# Reshaping a minibinder against restriction endonuclease subunit R

An arginine, holding out a positive charge from a helix, gave this site its most distinctive feature. It shared the surface with leucines, a tyrosine and several acidic loop residues. The target was subunit R of a bacterial restriction endonuclease, possibly just one domain of it, and the design was a helical minibinder of 76 residues.

Target sequence: MAYSDFTQAKLEASFGLSFSQTSSLIAGVEAIATSDYLQQTMQRNLPLATAINTEKIRSELLIAPILVELKTLFPSISFFSGTEFNVDAAQGLNGYCDFLISRDPDQLNIKAPVAIIFEAKREDLNAAIPQCAAAMVAAQRFNQNHGIERGSIYGAVTTGSVWRFLKLEGEHVTLDLNEVYLNPLGQLMGSLVVLLQLEPLAIA

Starting binder: MSLRERLEKLYESLRGFLPEEDAVQELFLYLRSVFGGKVDNEELIERFEGVKTEEEFSRVFDRFYREYLERKRRRQ

Folding the sequences together gives this model.
């Protein structure tokens, strides 16, 4: 069993997770300026990503450039793409994450505290939620194994053009009902920045 | 926000980067996400076949959604 094998029922049974929804996880987020480079990149990439329409192309052309921008704004974080994240294989907390952000700057190895898990889909975001939640549980345990017993893990499920956010705190997963769209890019970037800064001791 | 409002906002977002036909195609993929597991995928494909403009999409969506809500009420 791996992250992609989880359903909500399996997460509840295996980890005692409860799920709820809110309209407030990212409410009131202030847009921030994005680079001309990112604006131009999306202008070039979105038509191609839509035409090709695979999970991988959306990850490469839409999601990765956004995360590179985020790394540029916050050099103290690290991000990983398509990296194995094996925390507890016996419980199925193993496999690949599409993207992962750590609050530690080391780009060679994933180090605690892991902050945000990203799962990409070409169309069905609801299908990504259990997989994302499973990897968020893994991130929480990874952090605990490294002496970080408090704090939330955040998640995002996205097609690149539409983004929804999750929070794991204790054994409770909250799904934000609000969607964030690729354009305006400033609003999306502001949403990601808020998730990084919801644990204020890690502010760069 | 209602589903119709979400579709309108997504379309406006996409038109910043995409011509109308491509934006409508992305709207359809979003709809498949929303109705996955609730409506037969082949039904959605057939209903939206050949839709290339936002105006056509809106008309087909309004008809589809009205019918969907009727079916949902009858199952309760």
């Amino acid at each position: 069993m791996a992250y992609s094998d989880f359903t909500q029922a399996k997460l509840e049974a295996s980890f005692g997770l409860s799920f709820s929804q809110t309209s407030s996880l990212i409410a009131g987020v202030e847009a921030i300026a994005t680079s001309d480079y990112l604006q131009q990149t999306m202008q070039r990439n979105l038509p191609l990503a839509t035409a090709i329409n695979t999970e991988k192309i959306r990850s490469e052309l839409l999601i990765a450039p956004i995360l590179v921008e985020l790394k540029t704004l916050f050099p103290s974080i690290s991000f990983f793409s398509g990296t194995e994240f094996n925390v507890d294989a016996a419980q199925g907390l193993n496999g690949y994450c599409d993207f992962l952000i750590s609050r530690d700057p080391d780009q060679l190895n994933i180090k605690a505290p892991v902050a945000i898990i990203f799962e990409a889909k070409r169309e069905d975001l609801n299908a990504a939620i259990p997989q994302c939640a499973a990897a968020m549980v893994a991130a929480q345990r990874f952090n605990q194994n490294h002496g970080i017993e408090r704090g939330s893990i955040y998640g995002a499920v996205t097609t690149g053009s539409v983004w929804r956010f999750l929070k794991l705190e204790g054994e409770h997963v909250t799904l934000d009902l609000n969607e964030v769209y690729l354009n305006p890019l400033g609003q999306l970037m502001g949403s990601l920045v808020v998730l990084l800064q919801l644990e204020p001791l890690a502010i760069a | 926000m209602s589903l119709r409002e979400r579709l309108e906002k997504l379309y406006e977002s996409l038109r910043g980067f995409l011509p109308e036909e491509d934006a409508v195609q992305e709207l359809f993929l979003y709809l498949r996400s929303v109705f996955g597991g609730k409506v037969d995928n082949e039904e959605l494909i057939e209903r939206f076949e050949g839709v290339k403009t936002e105006e056509e999409f809106s008309r087909v969506f309004d008809r589809f959604y009205r019918e969907y809500l009727e079916r949902k009420r009858r199952r309760q």

Nothing was measured in a lab: every structure and every effect came from computational prediction. At each step a script made one swap in the best design so far, here called the template.

1. The first swap was p.Glu26Gln. In the binder's second helix, Glu26 rested against target Thr50, formed a salt bridge with Arg58 and hydrogen-bonded to Ser161. Binding-wise, the variant was predicted to be essentially unchanged, and the template stayed. Gln26 lost the Ser161 bond but still met Thr50 and hydrogen-bonded to Arg58, suggesting that a neutral partner of similar shape could satisfy the arginine.

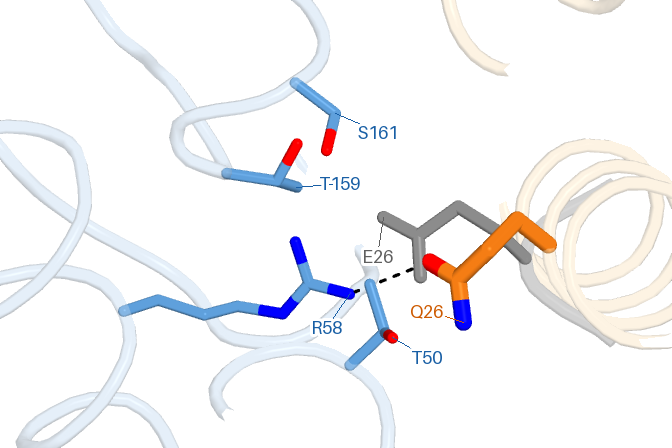
The p.Glu26Gln swap, with the old side chain in gray, the new one in orange, and target Thr50, Arg58, Thr159 and Ser161 in blue. Each close-up shows one of several predicted models, with close polar atoms joined by dashes; only those that persist from model to model count as bonds in the text.

2. In the binder's first helix, p.Leu14Asn replaced a leucine that only grazed target Leu46 and Ser161. Predicted affinity after the swap was sharply reduced, and it was dropped. The variant could not be placed reliably on the target. Such faint contacts did not explain the loss; perhaps the leucine supported the binder's own hydrophobic core.

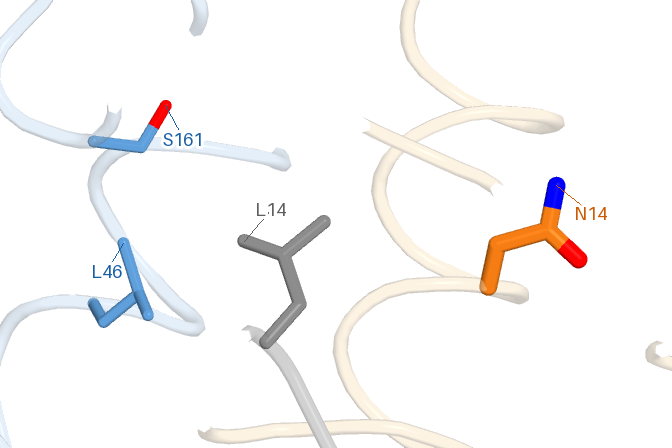
The p.Leu14Asn variant laid onto the template's pose, beside target Leu46 and Ser161.

3. The swap p.Gly16Ala added a methyl group to the first helix, where glycine had brushed target Gln43 and Asn183. Bearing this substitution, the binder was predicted to bind more strongly, and it became the template. Ala16 leaned on Asn183 and made a backbone hydrogen bond to Gln43. Elsewhere, binder Arg32 settled against target Glu123, while the backbone of binder Ser13 lost its bond to Asn183. The added packing and alanine's preference for helices may both have helped.

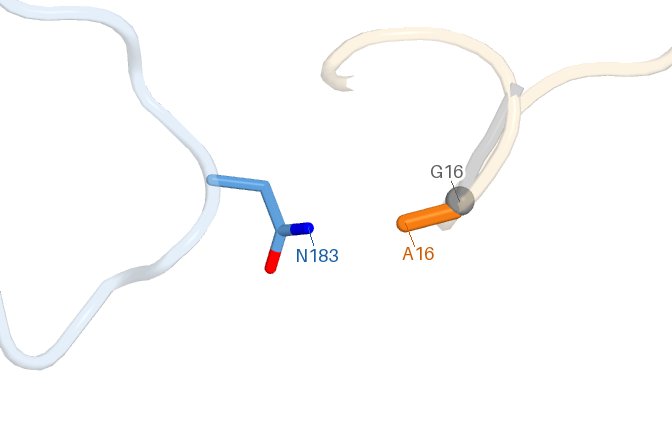
The p.Gly16Ala swap beside target Asn183.

4. Next door, p.Phe17Ile replaced a ring that lay across target Met42, Gln43, Leu46, Leu182 and Asn183. Modelled binding resembled that of the template, which was retained. Ile17 kept Met42, Gln43 and Leu46, gave up Leu182 and Asn183, and reached Pro47. A smaller hydrophobic group apparently served about as well.

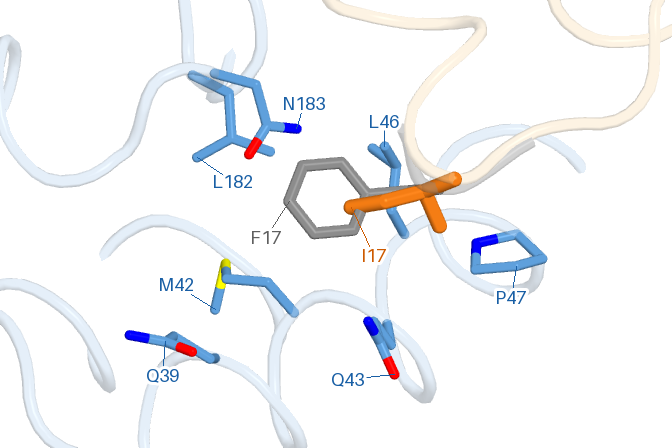
The p.Phe17Ile swap among target residues including Met42, Gln43, Leu46 and Pro47.

5. With p.Phe17Gly, the same ring was removed altogether from its patch around target Leu46 and Asn183. The complex was expected to form about as readily, and Phe17 stayed. Gly17 hardly reached the target, although binder Ser13 regained its backbone bond to Asn183. For all its contacts, the ring seemed to contribute little that was essential.

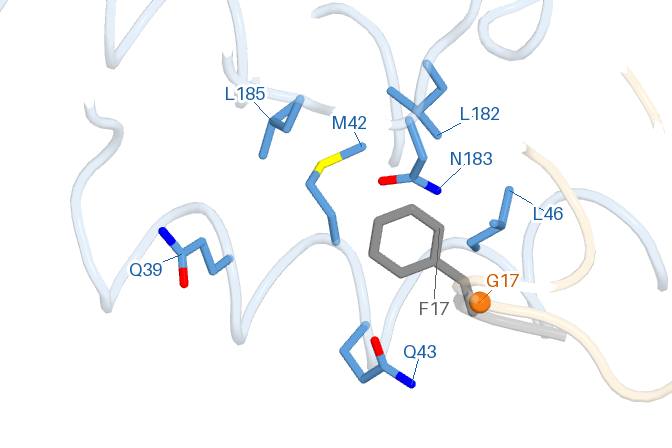
The p.Phe17Gly swap, with target residues including Met42, Gln43, Leu46 and Asn183.

6. In the second helix, p.Arg32Tyr replaced an arginine that lay against target Glu123 and formed a salt bridge with it, close to the like charge of target Arg122. The variant was computed to be a worse binder than the template and was set aside. Tyr32 still touched Glu123, but the salt bridge was gone, as were hydrogen bonds from binder Ala16 to target Gln43 and from binder Ser33 to target Leu125. The charge pair was probably worth more than any relief from repulsion.

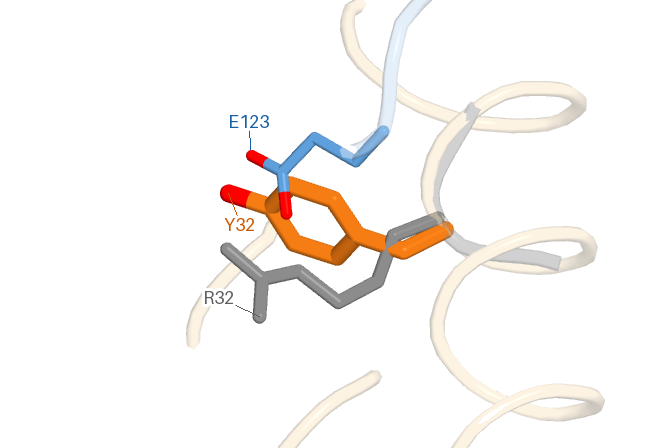
The p.Arg32Tyr swap beside target Glu123.

7. The swap p.Arg6Glu reversed the charge of a first-helix residue that formed a salt bridge with target Glu179. In terms of predicted binding, the variant was severely impaired, so Arg6 remained. No dependable arrangement of the complex emerged. The likely cause was an attraction turned into repulsion between carboxylates.

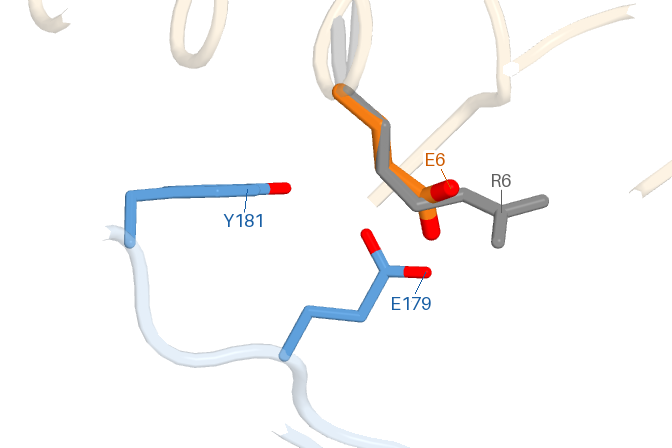
The p.Arg6Glu variant laid onto the template's pose, near target Glu179 and Tyr181.

8. With p.Leu14Thr, a small, branched, polar residue replaced the leucine that skimmed target Leu46 and Ser161. Computed affinity fell steeply, and the swap was discarded. The binder's position on the target became uncertain. Threonine and asparagine are both more polar and less suited to helices than leucine, so both results hinted at a structural role for Leu14.

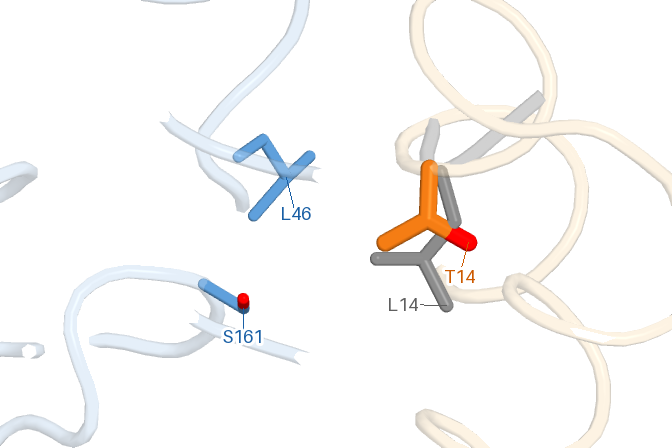
The p.Leu14Thr swap with target Leu46 and Ser161.

9. In the fourth helix, p.Arg63Glu reversed a charge that had no lasting contact with the target. Carrying this swap, the binder was predicted to bind with much the same strength, and the template stood. Glu63 also stayed clear of the target, which probably explained the tolerance. Binder Ala16 lost its bond to target Gln43 at no evident cost.

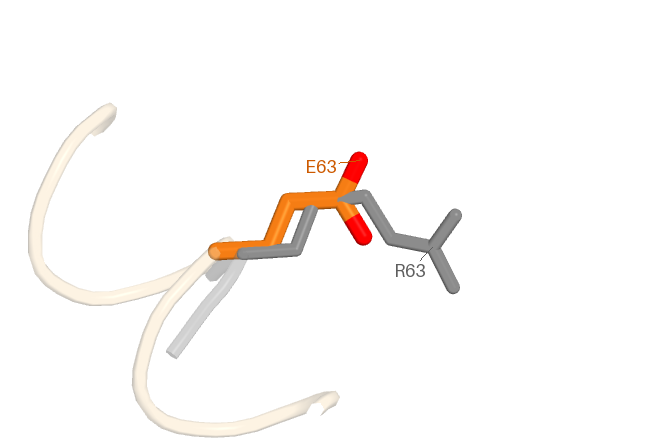
The p.Arg63Glu swap, with no target residue near enough to draw.

10. The swap p.Glu26Phe put an aromatic ring in place of the carboxylate that engaged target Arg58 and Ser161. Predicted binding trailed far behind that of the template, which kept Glu26. There was no trustworthy model of the new contacts. Unlike glutamine, phenylalanine offered no ordinary hydrogen bond to the arginine, and its bulk may have crowded this polar spot.

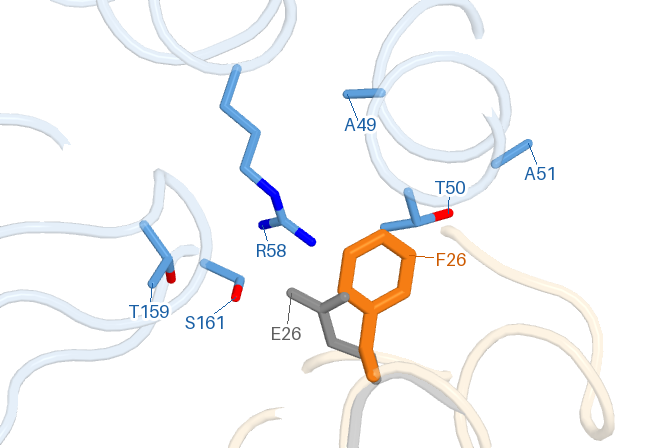
The p.Glu26Phe variant laid onto the template's pose, with target residues including Thr50, Arg58 and Ser161.

11. With p.Phe17Tyr, a hydroxyl was added to the ring covering target Met42, Gln43, Leu46, Leu182 and Asn183. The complex was predicted to form about as readily as before, so the template did not change. Tyr17 touched the same residues, and its hydroxyl appeared neither to help nor to interfere.

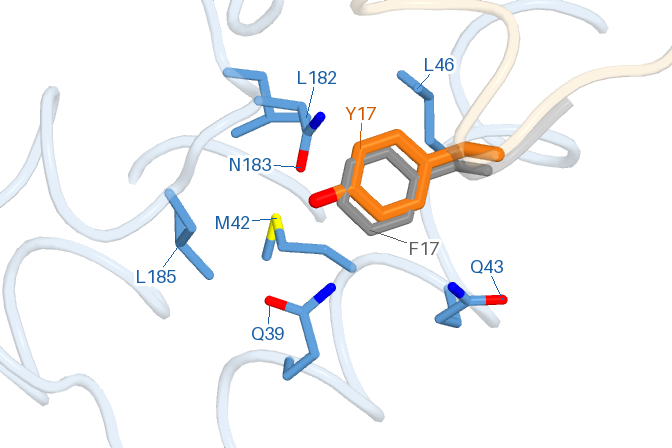
The p.Phe17Tyr swap among target residues including Met42, Leu46, Leu182 and Asn183.

12. In the second helix, p.Phe28Ala trimmed away a ring that made no consistent contact with the target. The variant was modelled as a better binder than the template and took its place. Ala28 did not engage the target either, but neighbouring Leu29 now rested on target Glu123, while binder Ser33 lost its bond to that residue's backbone. The benefit was presumably indirect, perhaps a small shift in how the helix sat.

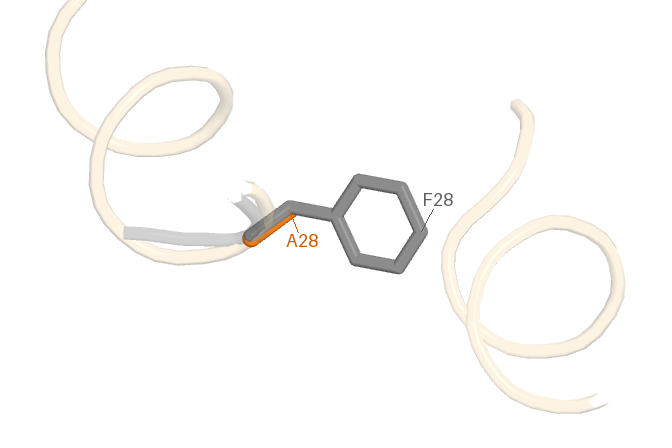
The p.Phe28Ala swap, with no target residue close enough to appear.

13. The swap p.Leu10Ile moved a branch point in a first-helix side chain that nestled against target Val162 and Tyr181. Binding-wise, the variant was predicted to be impaired, and Leu10 was kept. Ile10 held on to Tyr181 but lost Val162, and binder Arg32 no longer packed against target Glu123. Since the isomers are similarly greasy, shape was the likely issue.

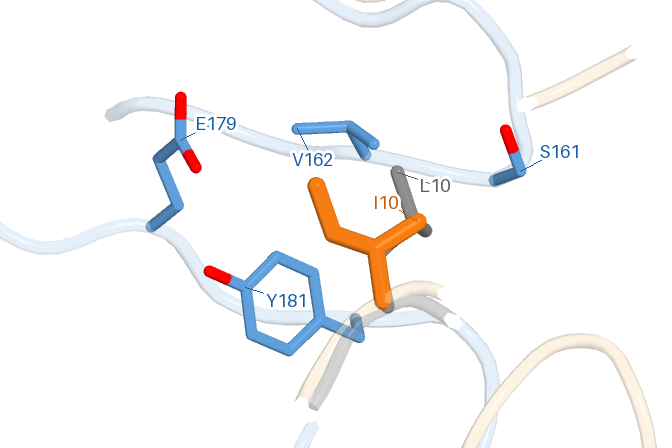
The p.Leu10Ile swap with target Ser161, Val162, Glu179 and Tyr181.

14. With p.Phe17His, a smaller, polar ring replaced the one spanning the target's Met42 helix and Asn183 loop. Expected affinity after the swap was about the same, leaving the template in place. His17 touched only target Met42, Gln43 and Leu46, while binder Ser13 recovered its backbone bond to Asn183. As with isoleucine and glycine, that bond may have offset some lost packing.

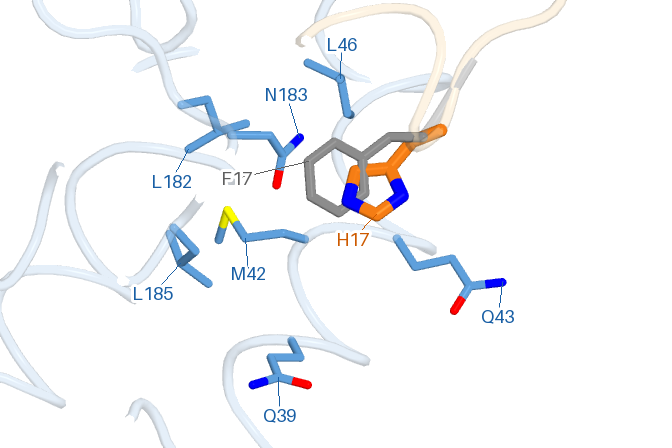
The p.Phe17His swap, with target residues including Met42, Gln43 and Leu46.

15. The swap p.Glu26Lys reversed the charge of the binder residue paired with target Arg58 and Ser161. With this substitution, the binder was predicted to bind far less strongly, and the change was rejected. The complex had no convincing geometry. Lysine probably faced repulsion from Arg58 and, unlike glutamate or glutamine, could not accept its hydrogen bond.

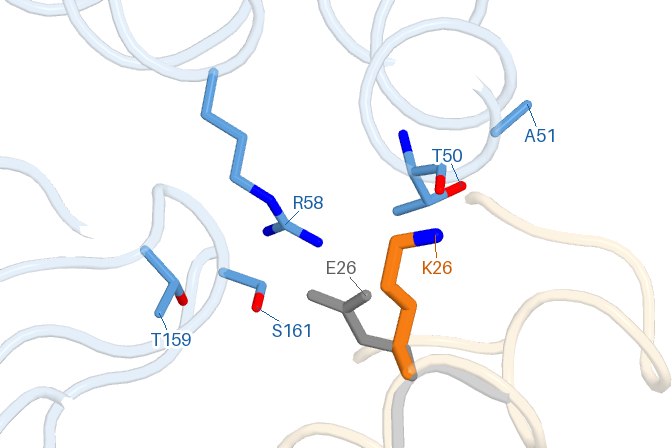
The p.Glu26Lys variant laid onto the template's pose, near target residues including Thr50, Arg58 and Ser161.

16. In the loop after the first helix, p.Leu18Arg replaced a leucine that sat on target Leu46 and Pro47. Computed binding fell far short of the template's, so Leu18 stayed. No reliable placement was found for the variant. A long, charged side chain was presumably a poor match for this nonpolar patch, where it would shed water without gaining a partner.

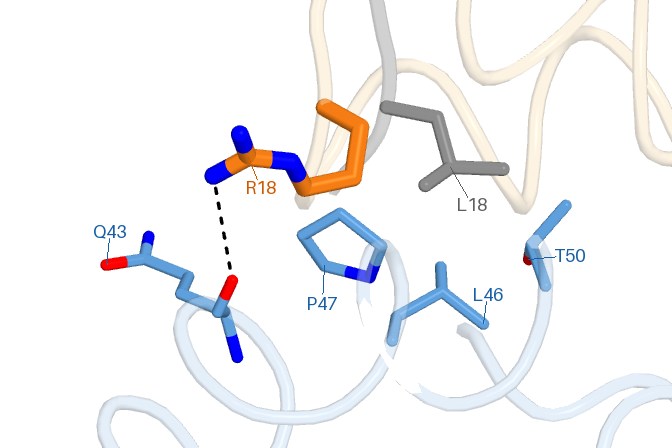
The p.Leu18Arg swap with target Gln43, Leu46, Pro47 and Thr50.

17. In the second helix, p.Leu29Lys replaced the leucine that lay against target Glu123. The complex was predicted to form more readily, and the swap joined the template. Lys29 kept the Glu123 contact, reached target Asn53 and hydrogen-bonded to the backbone of Thr50, while binder Glu26 again rested on Thr50. Lysine's long stem and polar tip seemed to suit this spot well enough to outweigh the nearby positive charge of target Arg58.

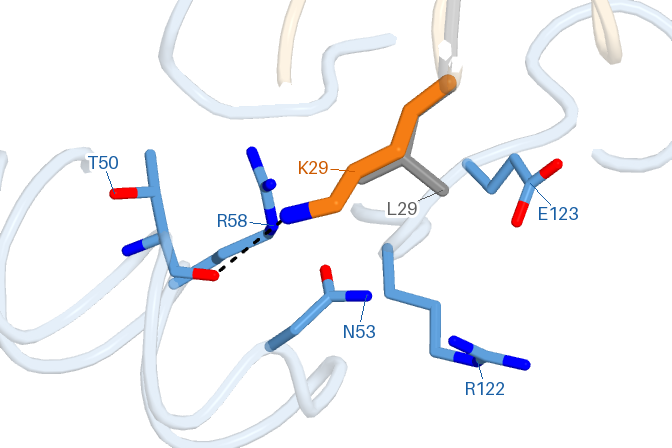
The p.Leu29Lys swap with target Thr50, Asn53, Arg58, Arg122 and Glu123.

The best design overall carried p.Gly16Ala, p.Phe28Ala and p.Leu29Lys. It was predicted to bind far better than the starting design, with a confidently modelled interface.

Final binder: MSLRERLEKLYESLRAFLPEEDAVQELAKYLRSVFGGKVDNEELIERFEGVKTEEEFSRVFDRFYREYLERKRRRQ

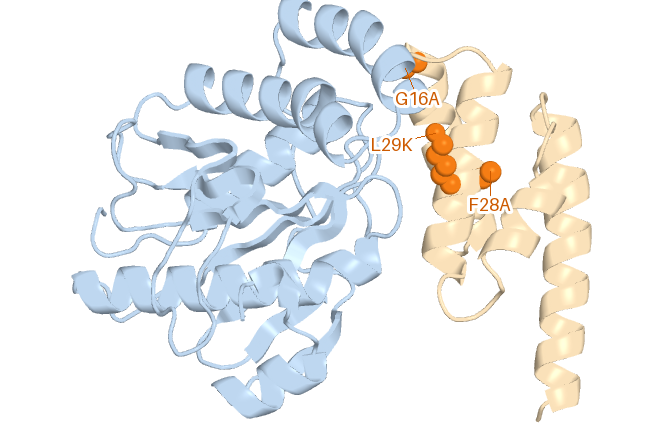
The whole final complex, with the target in pale blue, the binder in pale orange and the side chains that differ from the start as orange spheres.

The predictions favored a binder that matched the target's charges locally: Arg6 against target Glu179, Arg32 against Glu123, and a hydrogen-bond acceptor, glutamate or glutamine, at position 26 facing Arg58. They favored leucine at binder position 10 for target Val162 and Tyr181, at 18 for Leu46 and Pro47, and at 14, probably for the binder's own fold. Alanine was preferred at binder positions 16 and 28, and lysine at 29. Binder Lys9, Ser13, Tyr30 and Ser33 also lined the interface, but their importance went untested.

The swaps to avoid, by the same predictions, were charge reversals at binder positions 6 and 26, aromatic rings at 26 and 32, small polar residues at 14, arginine at 18 and even isoleucine at 10. Contacts alone were an unreliable guide to what mattered: the well-connected Phe17 tolerated every replacement tried, whereas Leu14, scarcely in touch with the target, tolerated neither of its own.